A tyrosine near the end of a helix sits at the heart of this site, flanked by a proline-bearing loop and exposed backbone groups. It belongs to the target, a UBC core domain-containing protein from Stentor coeruleus.

Target sequence: MNNHIRRMMNEYNSYQKNRPDYIKVKPLNENLTEFYVILKVFAGTLFENGYFELKYDVGFDYPWRPPNVVFITPLYHPNISNDGIVHIDILKDQWSPALSLLPVLITLHSLLQYPYLSSPCNPEFQFHWQQNEDNCKRKAIEMCYLYAYSQPLEWDD

Starting binder sequence: MEREIKLLEELAAILAKENYEEVAERLKEELGEDSPIYKAVKRLAGNPERAVRYLKNHIKNLKKFLQ

Folding the sequences together gives this model.
């Protein structure tokens, strides 16, 4: 059994035992190297009450390399590009093999709850934020309303 | 916005028959390659069932938005 597959089996089992009610993970293969994930954002934030889907994949060199994370649900976010790529340090140069499936997903959920508006990594967002902060917030809210799930496909387990 | 809803309903029916390439091309032609809907469906290329459910969700959101 390959090391990354054995590692992911352990991580998925830990997720199942500690599953938060705002995170749902669906494996796409028996090797547990590809997942769809749904994150529920709570009230009181720009992305409130939206359900966001992303794809989470690991390669053969996991956990020494970070997972690949791409958002499927369209959103306008300071730390996620328009092609769905997440620009945060723990998925890049601050990745640690000590991180795992659930901690990463909790971090991504927190990023949706509390975007890093003062430190955007999305160049398009950064440019428009400097022009008009309120317009950026309105666009983020409108895109959540239009494009996020109102209920997830698999939320009812 | 009613025209977009009609388009999306037609495309959801086509996609349910697993004609993904036709749906993707129609979305690109009608909405443009920068359209959030085209991009979302493109990201779901390997999973037509999820793509159909996504289109139905967006139709629901558009109808709610028009109220």

That tyrosine is the target's Y147, and the 67-residue minibinder faces it with helices 3 and 4. Every structure and outcome here is a computer prediction, with nothing measured in a lab. Each variant mutates the template, the best binder so far.

## Variant 1: I37Q

What does I37Q do to binding?

Prediction: Binding becomes much weaker. In the template, I37 on helix 3 rests against the target's Y147. The variant cannot be placed reliably, perhaps because long, flexible glutamine fits poorly where a compact, branched side chain sat.

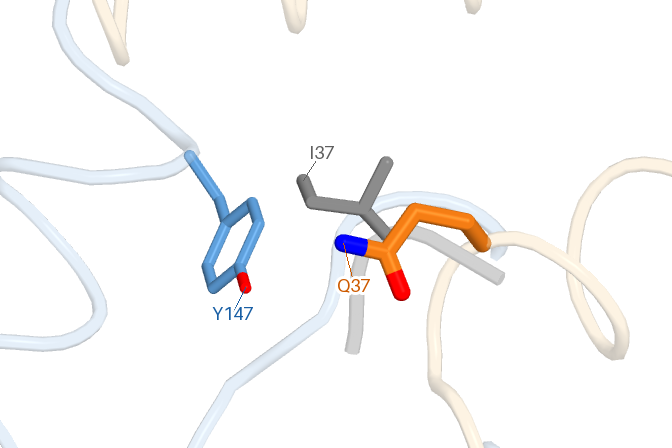
I37Q beside the target's Y147, with the old side chain gray, the new one orange and target residues blue. The close-ups each come from a single predicted structure, whose polar contacts are dashed; the text follows the consensus of the predictions, so the two can differ.

## Variant 2: L44E, R53Q

How does L44E with R53Q stack up against the template?

Prediction: Far behind, with no dependable binding mode. L44 on helix 3 ordinarily touches the target's Y36 and I72, and R53 on helix 4 touches its L153. A charge on that hydrophobic patch may be costly, but neither mutation is tested alone.

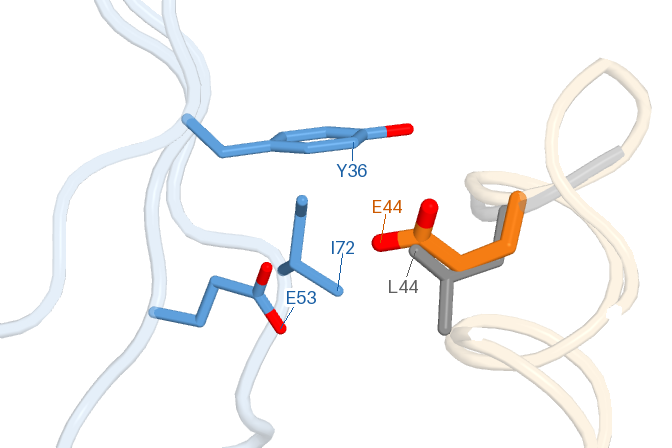
L44E, overlaid on the template's pose, near the target's Y36, E53 and I72.

## Variant 3: K60R, N61T, F65I

Do K60R, N61T and F65I together gain or lose affinity?

Prediction: They lose a great deal, and the pose is uncertain. On the template's helix 4, K60 only grazes the target's S150, but N61 hydrogen-bonds to the target backbone at Y145, L146 and A148, and F65 covers Y145 and L146. Threonine may be too short for those bonds.

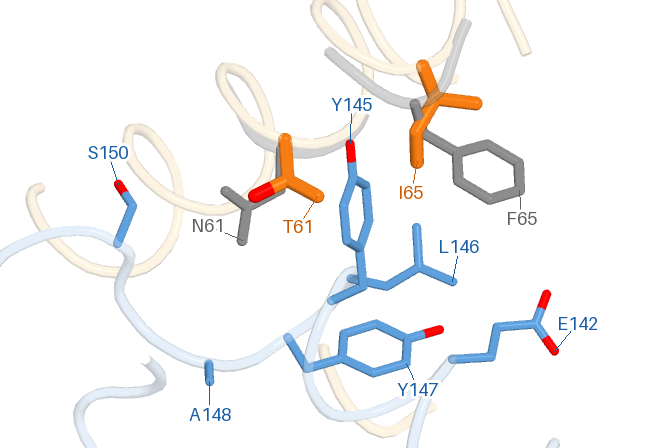
N61T and F65I, overlaid on the template's pose, near the target's Y145, L146 and A148.

## Variant 4: N47H

What consequence does N47H have for binding?

Prediction: Essentially none, so the template stays. Loop residue N47 touches the target's Y36; histidine adds a hydrogen bond to it and reaches the target's L28. Small losses elsewhere, including the binder's L44 leaving Y36, may offset this.

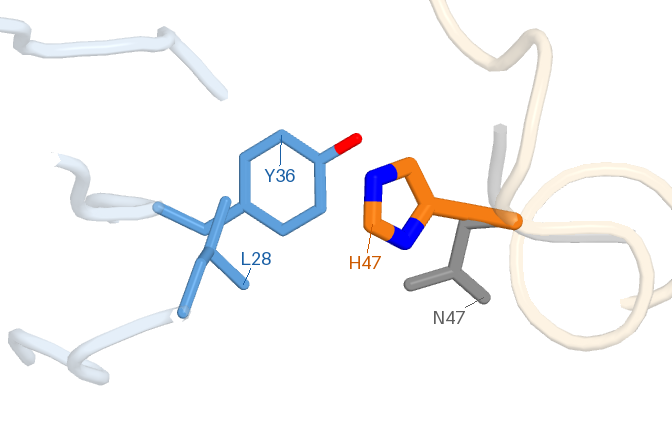
N47H beside the target's L28 and Y36.

## Variant 5: L62P

How does L62P compare with the template?

Prediction: It falls far behind, without a trustworthy pose. L62 only brushes the target's L146, so lost contact explains little. Proline lacks the backbone NH a helix needs and probably distorts helix 4.

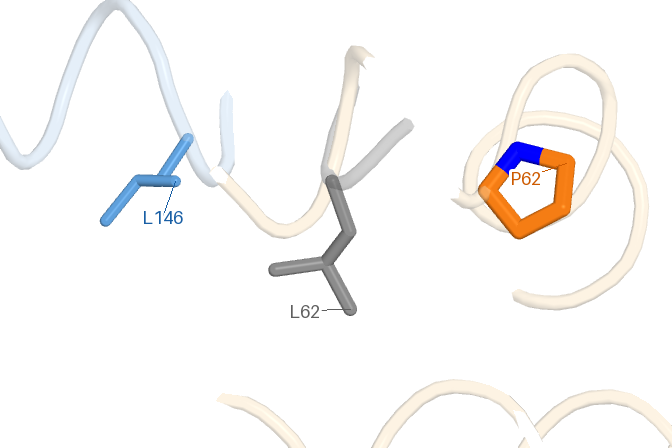
L62P, overlaid on the template's pose, near the target's L146.

## Variant 6: Y54F

Does Y54F gain or lose affinity?

Prediction: It gains, and becomes the template. Y54 on helix 4 touches the target's P74 and Y149 and hydrogen-bonds to the Y147 backbone. Phenylalanine keeps P74 and lies against Y147, whose backbone now bonds to the binder's N57. A purely hydrophobic ring seems to suit this spot.

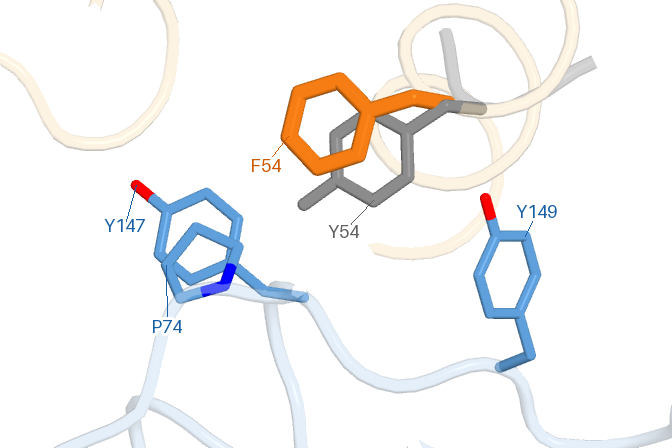
Y54F among the target's P74, Y147 and Y149.

## Variant 7: R50S, K64R

What do R50S and K64R do to binding?

Prediction: Binding weakens. On helix 4, S50 still touches the target's Y36 but loses the arginine's salt bridge to target E53. R64 hydrogen-bonds to the target's Y145 backbone and S150, where lysine had little contact. Helix 3 also loses contacts with the target's I72, P74 and D83, which may outweigh the gains.

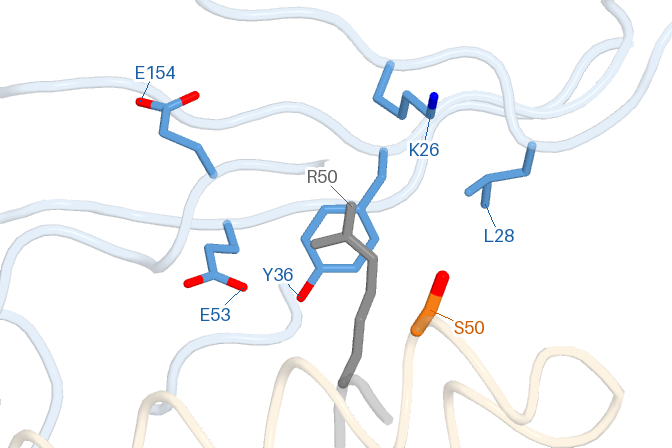
R50S near the target's K26, Y36, E53 and E154.

## Variant 8: Y20F, H58V

Where does Y20F with H58V stand against the template?

Prediction: Ahead, and both mutations carry forward. Position 20 on helix 2 has no lasting target contact either way. On helix 4, valine gives up histidine's contacts with the target's L146, including a backbone hydrogen bond, but stays against Y147. The contacts do not explain the gain, and neither mutation is isolated.

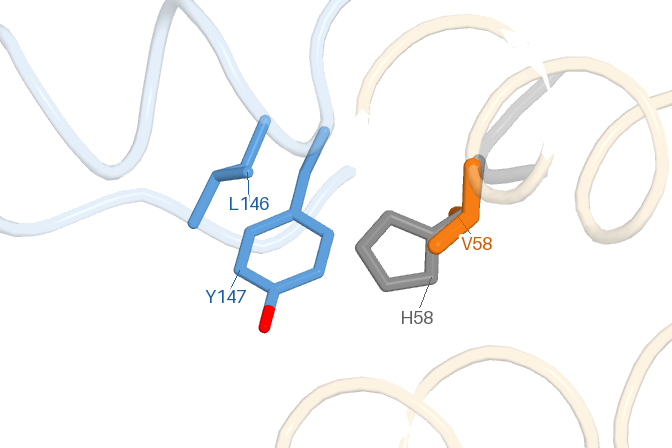
H58V beside the target's L146 and Y147.

## Variant 9: I37T

Is affinity gained or lost with I37T?

Prediction: Neither to any clear degree, so I37 stays. Threonine trades nonpolar contact with the target's Y147 for hydrogen bonds from its side chain and backbone. Unlike glutamine, it keeps isoleucine's compact branching, suggesting that shape matters more than polarity here.

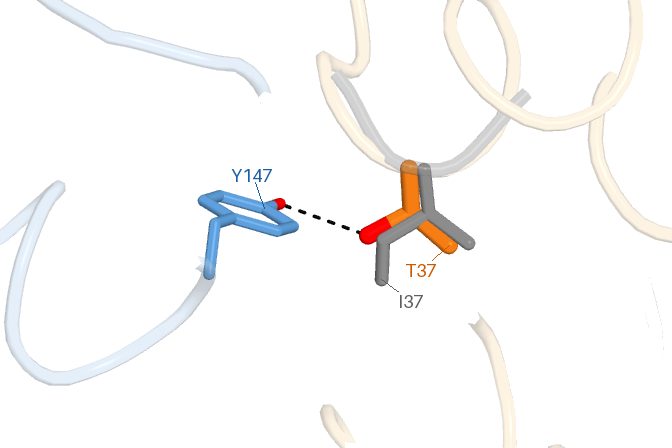
I37T beside the target's Y147.

## Variant 10: P36M, R43H, L44W

How do P36M, R43H and L44W affect binding?

Prediction: It weakens sharply, with no reliable pose. All three are on helix 3. In the template, P36 nestles against the target's P74, M143 and Y147, L44 meets its Y36 and I72, and R43 hydrogen-bonds to its backbone at F71, I72 and D83. Histidine's shorter reach or the added bulk could be responsible.

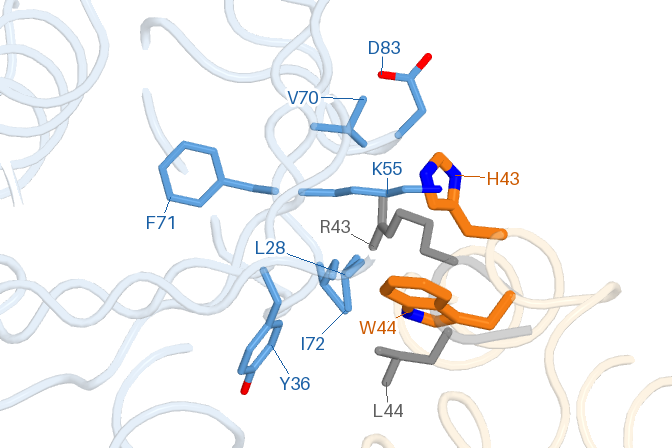
R43H and L44W near the target's Y36, F71, I72 and D83.

## Variant 11: E18G, I37T, F65M

How do E18G, I37T and F65M together stack up against the template?

Prediction: They come out ahead, and all enter the template. Loop position 18 makes no sustained target contact, T37 again hydrogen-bonds to the target's Y147, and M65 covers its Y145 and L146 as phenylalanine did. The binder's L62 also settles against L146. Since I37T alone is neutral, the gain presumably needs one or both of the others.

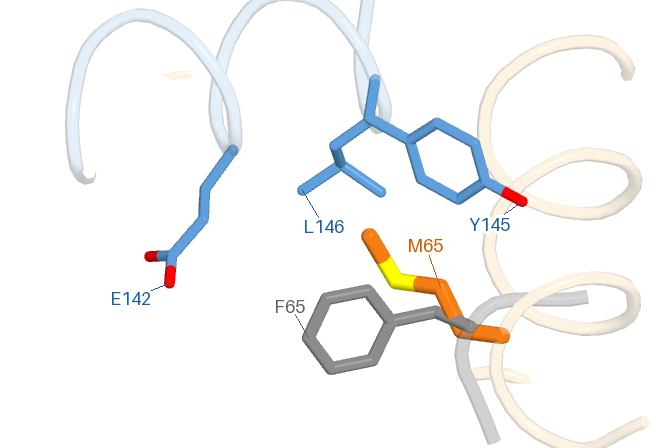
F65M near the target's E142, Y145 and L146.

## Variant 12: K39H, R50Y

Does K39H with R50Y gain or lose affinity?

Prediction: Affinity is roughly conserved, and the template stays. K39 on helix 3 and R50 give up salt bridges to the target's D83 and E154, respectively. Y50 instead spreads across the target's L28, Y36 and E154, which may compensate, along with new polar contacts elsewhere.

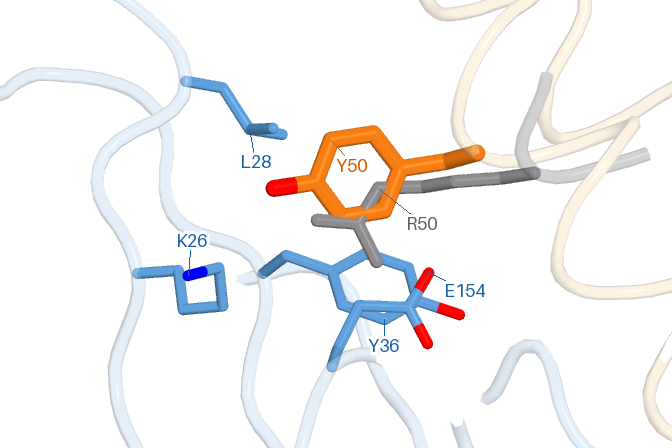
R50Y among the target's L28, Y36 and E154.

## Variant 13: R43Y, L44M, R50S

What happens to binding with R43Y, L44M and R50S?

Prediction: It becomes much weaker, and no convincing pose emerges. The mutations remove R43's bonds to the target backbone, alter L44's contact with target I72 and remove R50's salt bridge to target E154. Tyrosine cannot mimic arginine's several hydrogen-bond donors, a plausible but unisolated cause.

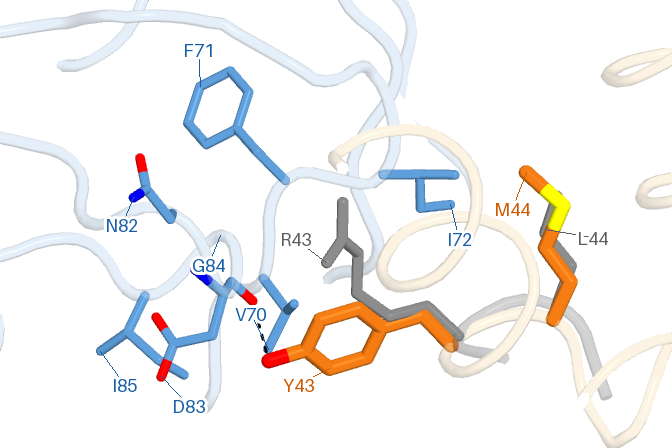
R43Y and L44M near the target's F71, I72 and D83.

## Variant 14: R43K, N61F

How does R43K with N61F measure up to the template?

Prediction: Far behind. K43 keeps hydrogen bonds to the target backbone at F71 and D83 but misses I72. F61 touches the target's Y145 and L146 but forfeits all of asparagine's hydrogen bonds, and the binder's N57 loses its backbone partners too. Retained charge and added hydrophobic surface apparently cannot replace this network.

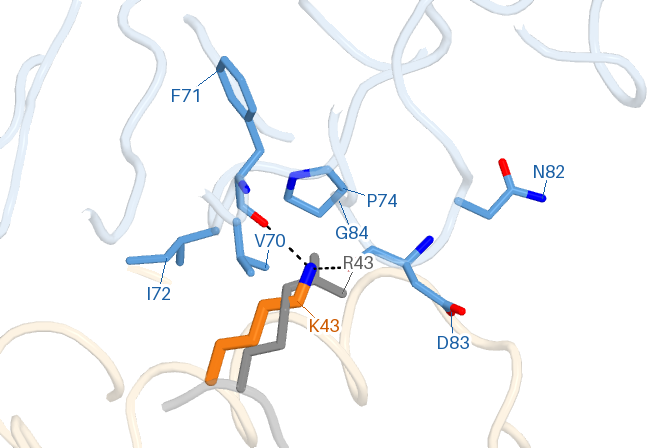
R43K near the target's F71, I72 and D83.

## Variant 15: R53E, M65Y

Do R53E and M65Y gain or lose affinity?

Prediction: They lose affinity. Reversing the charge at binder position 53 breaks a salt bridge to the target's E154, leaving contact with its L153. Y65 keeps the target's Y145 but loses L146. Either loss could contribute.

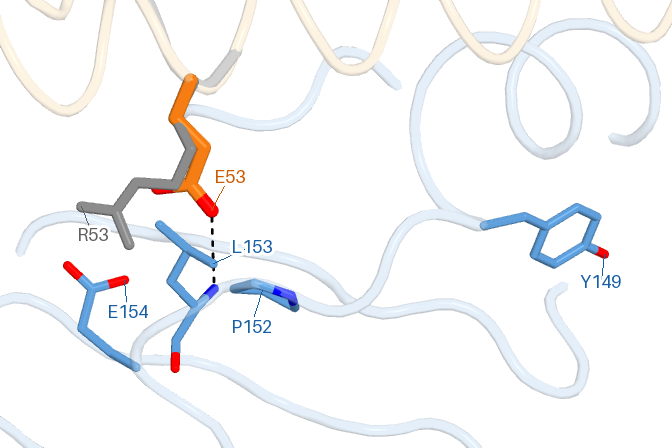
R53E near the target's L153 and E154.

## Variant 16: R43G, M65R

What consequence do R43G and M65R have for binding?

Prediction: Binding becomes far weaker. Glycine loses all of R43's contacts, and R65 touches the target's Y145 but no longer L146. Salt bridges to the target's D83 and E154 also vanish, suggesting a broadly loosened interface.

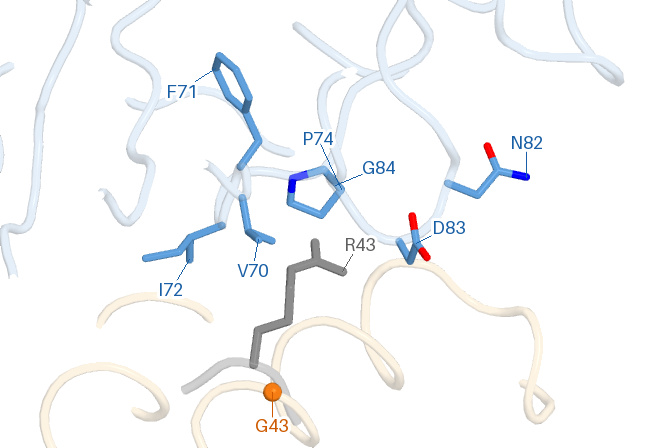
R43G near the target's V70, F71, I72 and D83.

## Variant 17: A40F, N61S

How does A40F with N61S compare with the template?

Prediction: Far behind, with the binder's placement unresolved. A40 on helix 3 sits against the target's P74, where phenylalanine may be too large. Serine may also fall short of the target backbone that N61 reaches.

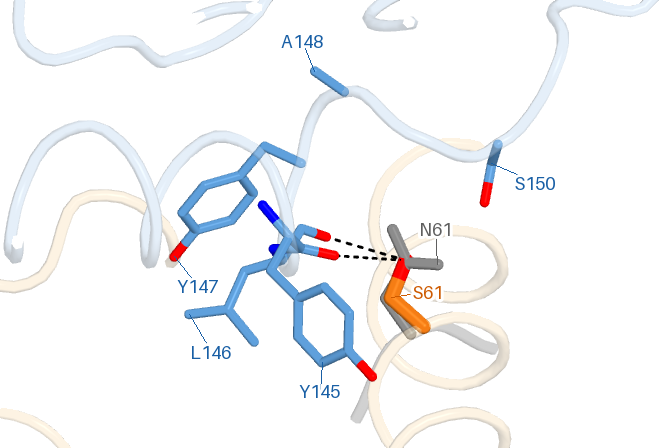
N61S near the target's Y145, L146 and A148.

## What this target wants

Variant 11 is the best overall, carrying E18G, Y20F, I37T, Y54F, H58V and F65M. It has a confidently modelled interface and is predicted to bind far better than the start.

Final binder sequence: MEREIKLLEELAAILAKGNFEEVAERLKEELGEDSPTYKAVKRLAGNPERAVRFLKNVIKNLKKMLQ

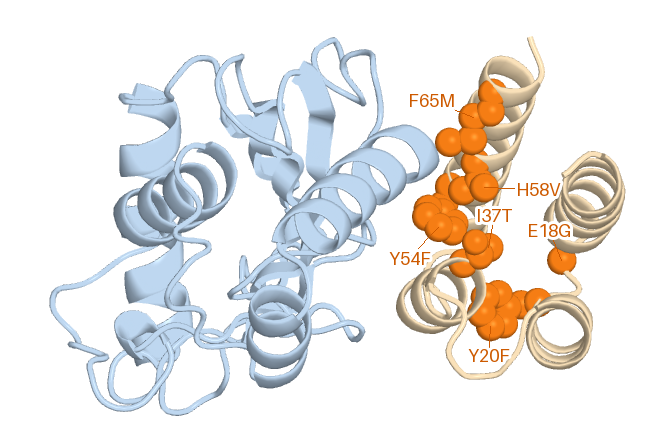
The final complex, with the target pale blue, the binder pale orange and side chains that differ from the start as orange spheres.

The predictions favor a snug, largely hydrophobic fit around the target's P74 and Y147, supplied by the binder's P36, small A40, F54, V58 and a compact, branched isoleucine or threonine at 37. The binder's L44 covers the target's I72, while L62 and M65 cover its L146.

They also favor side chains that hydrogen-bond to exposed target backbone: R43 at F71, I72 and D83, N57 at Y147 and A148, and N61 at Y145, L146 and A148. Every variant replacing R43 or N61 is predicted to bind far worse, although each carries other mutations too.

The rim appears more forgiving, tolerating histidine at binder position 47, and H39 together with Y50. The predictions argue against proline within helix 4 and glutamine at 37 and, less conclusively, against bulk at 40, acidic side chains at 44 or 53, serine at 50, and tyrosine or arginine at 65.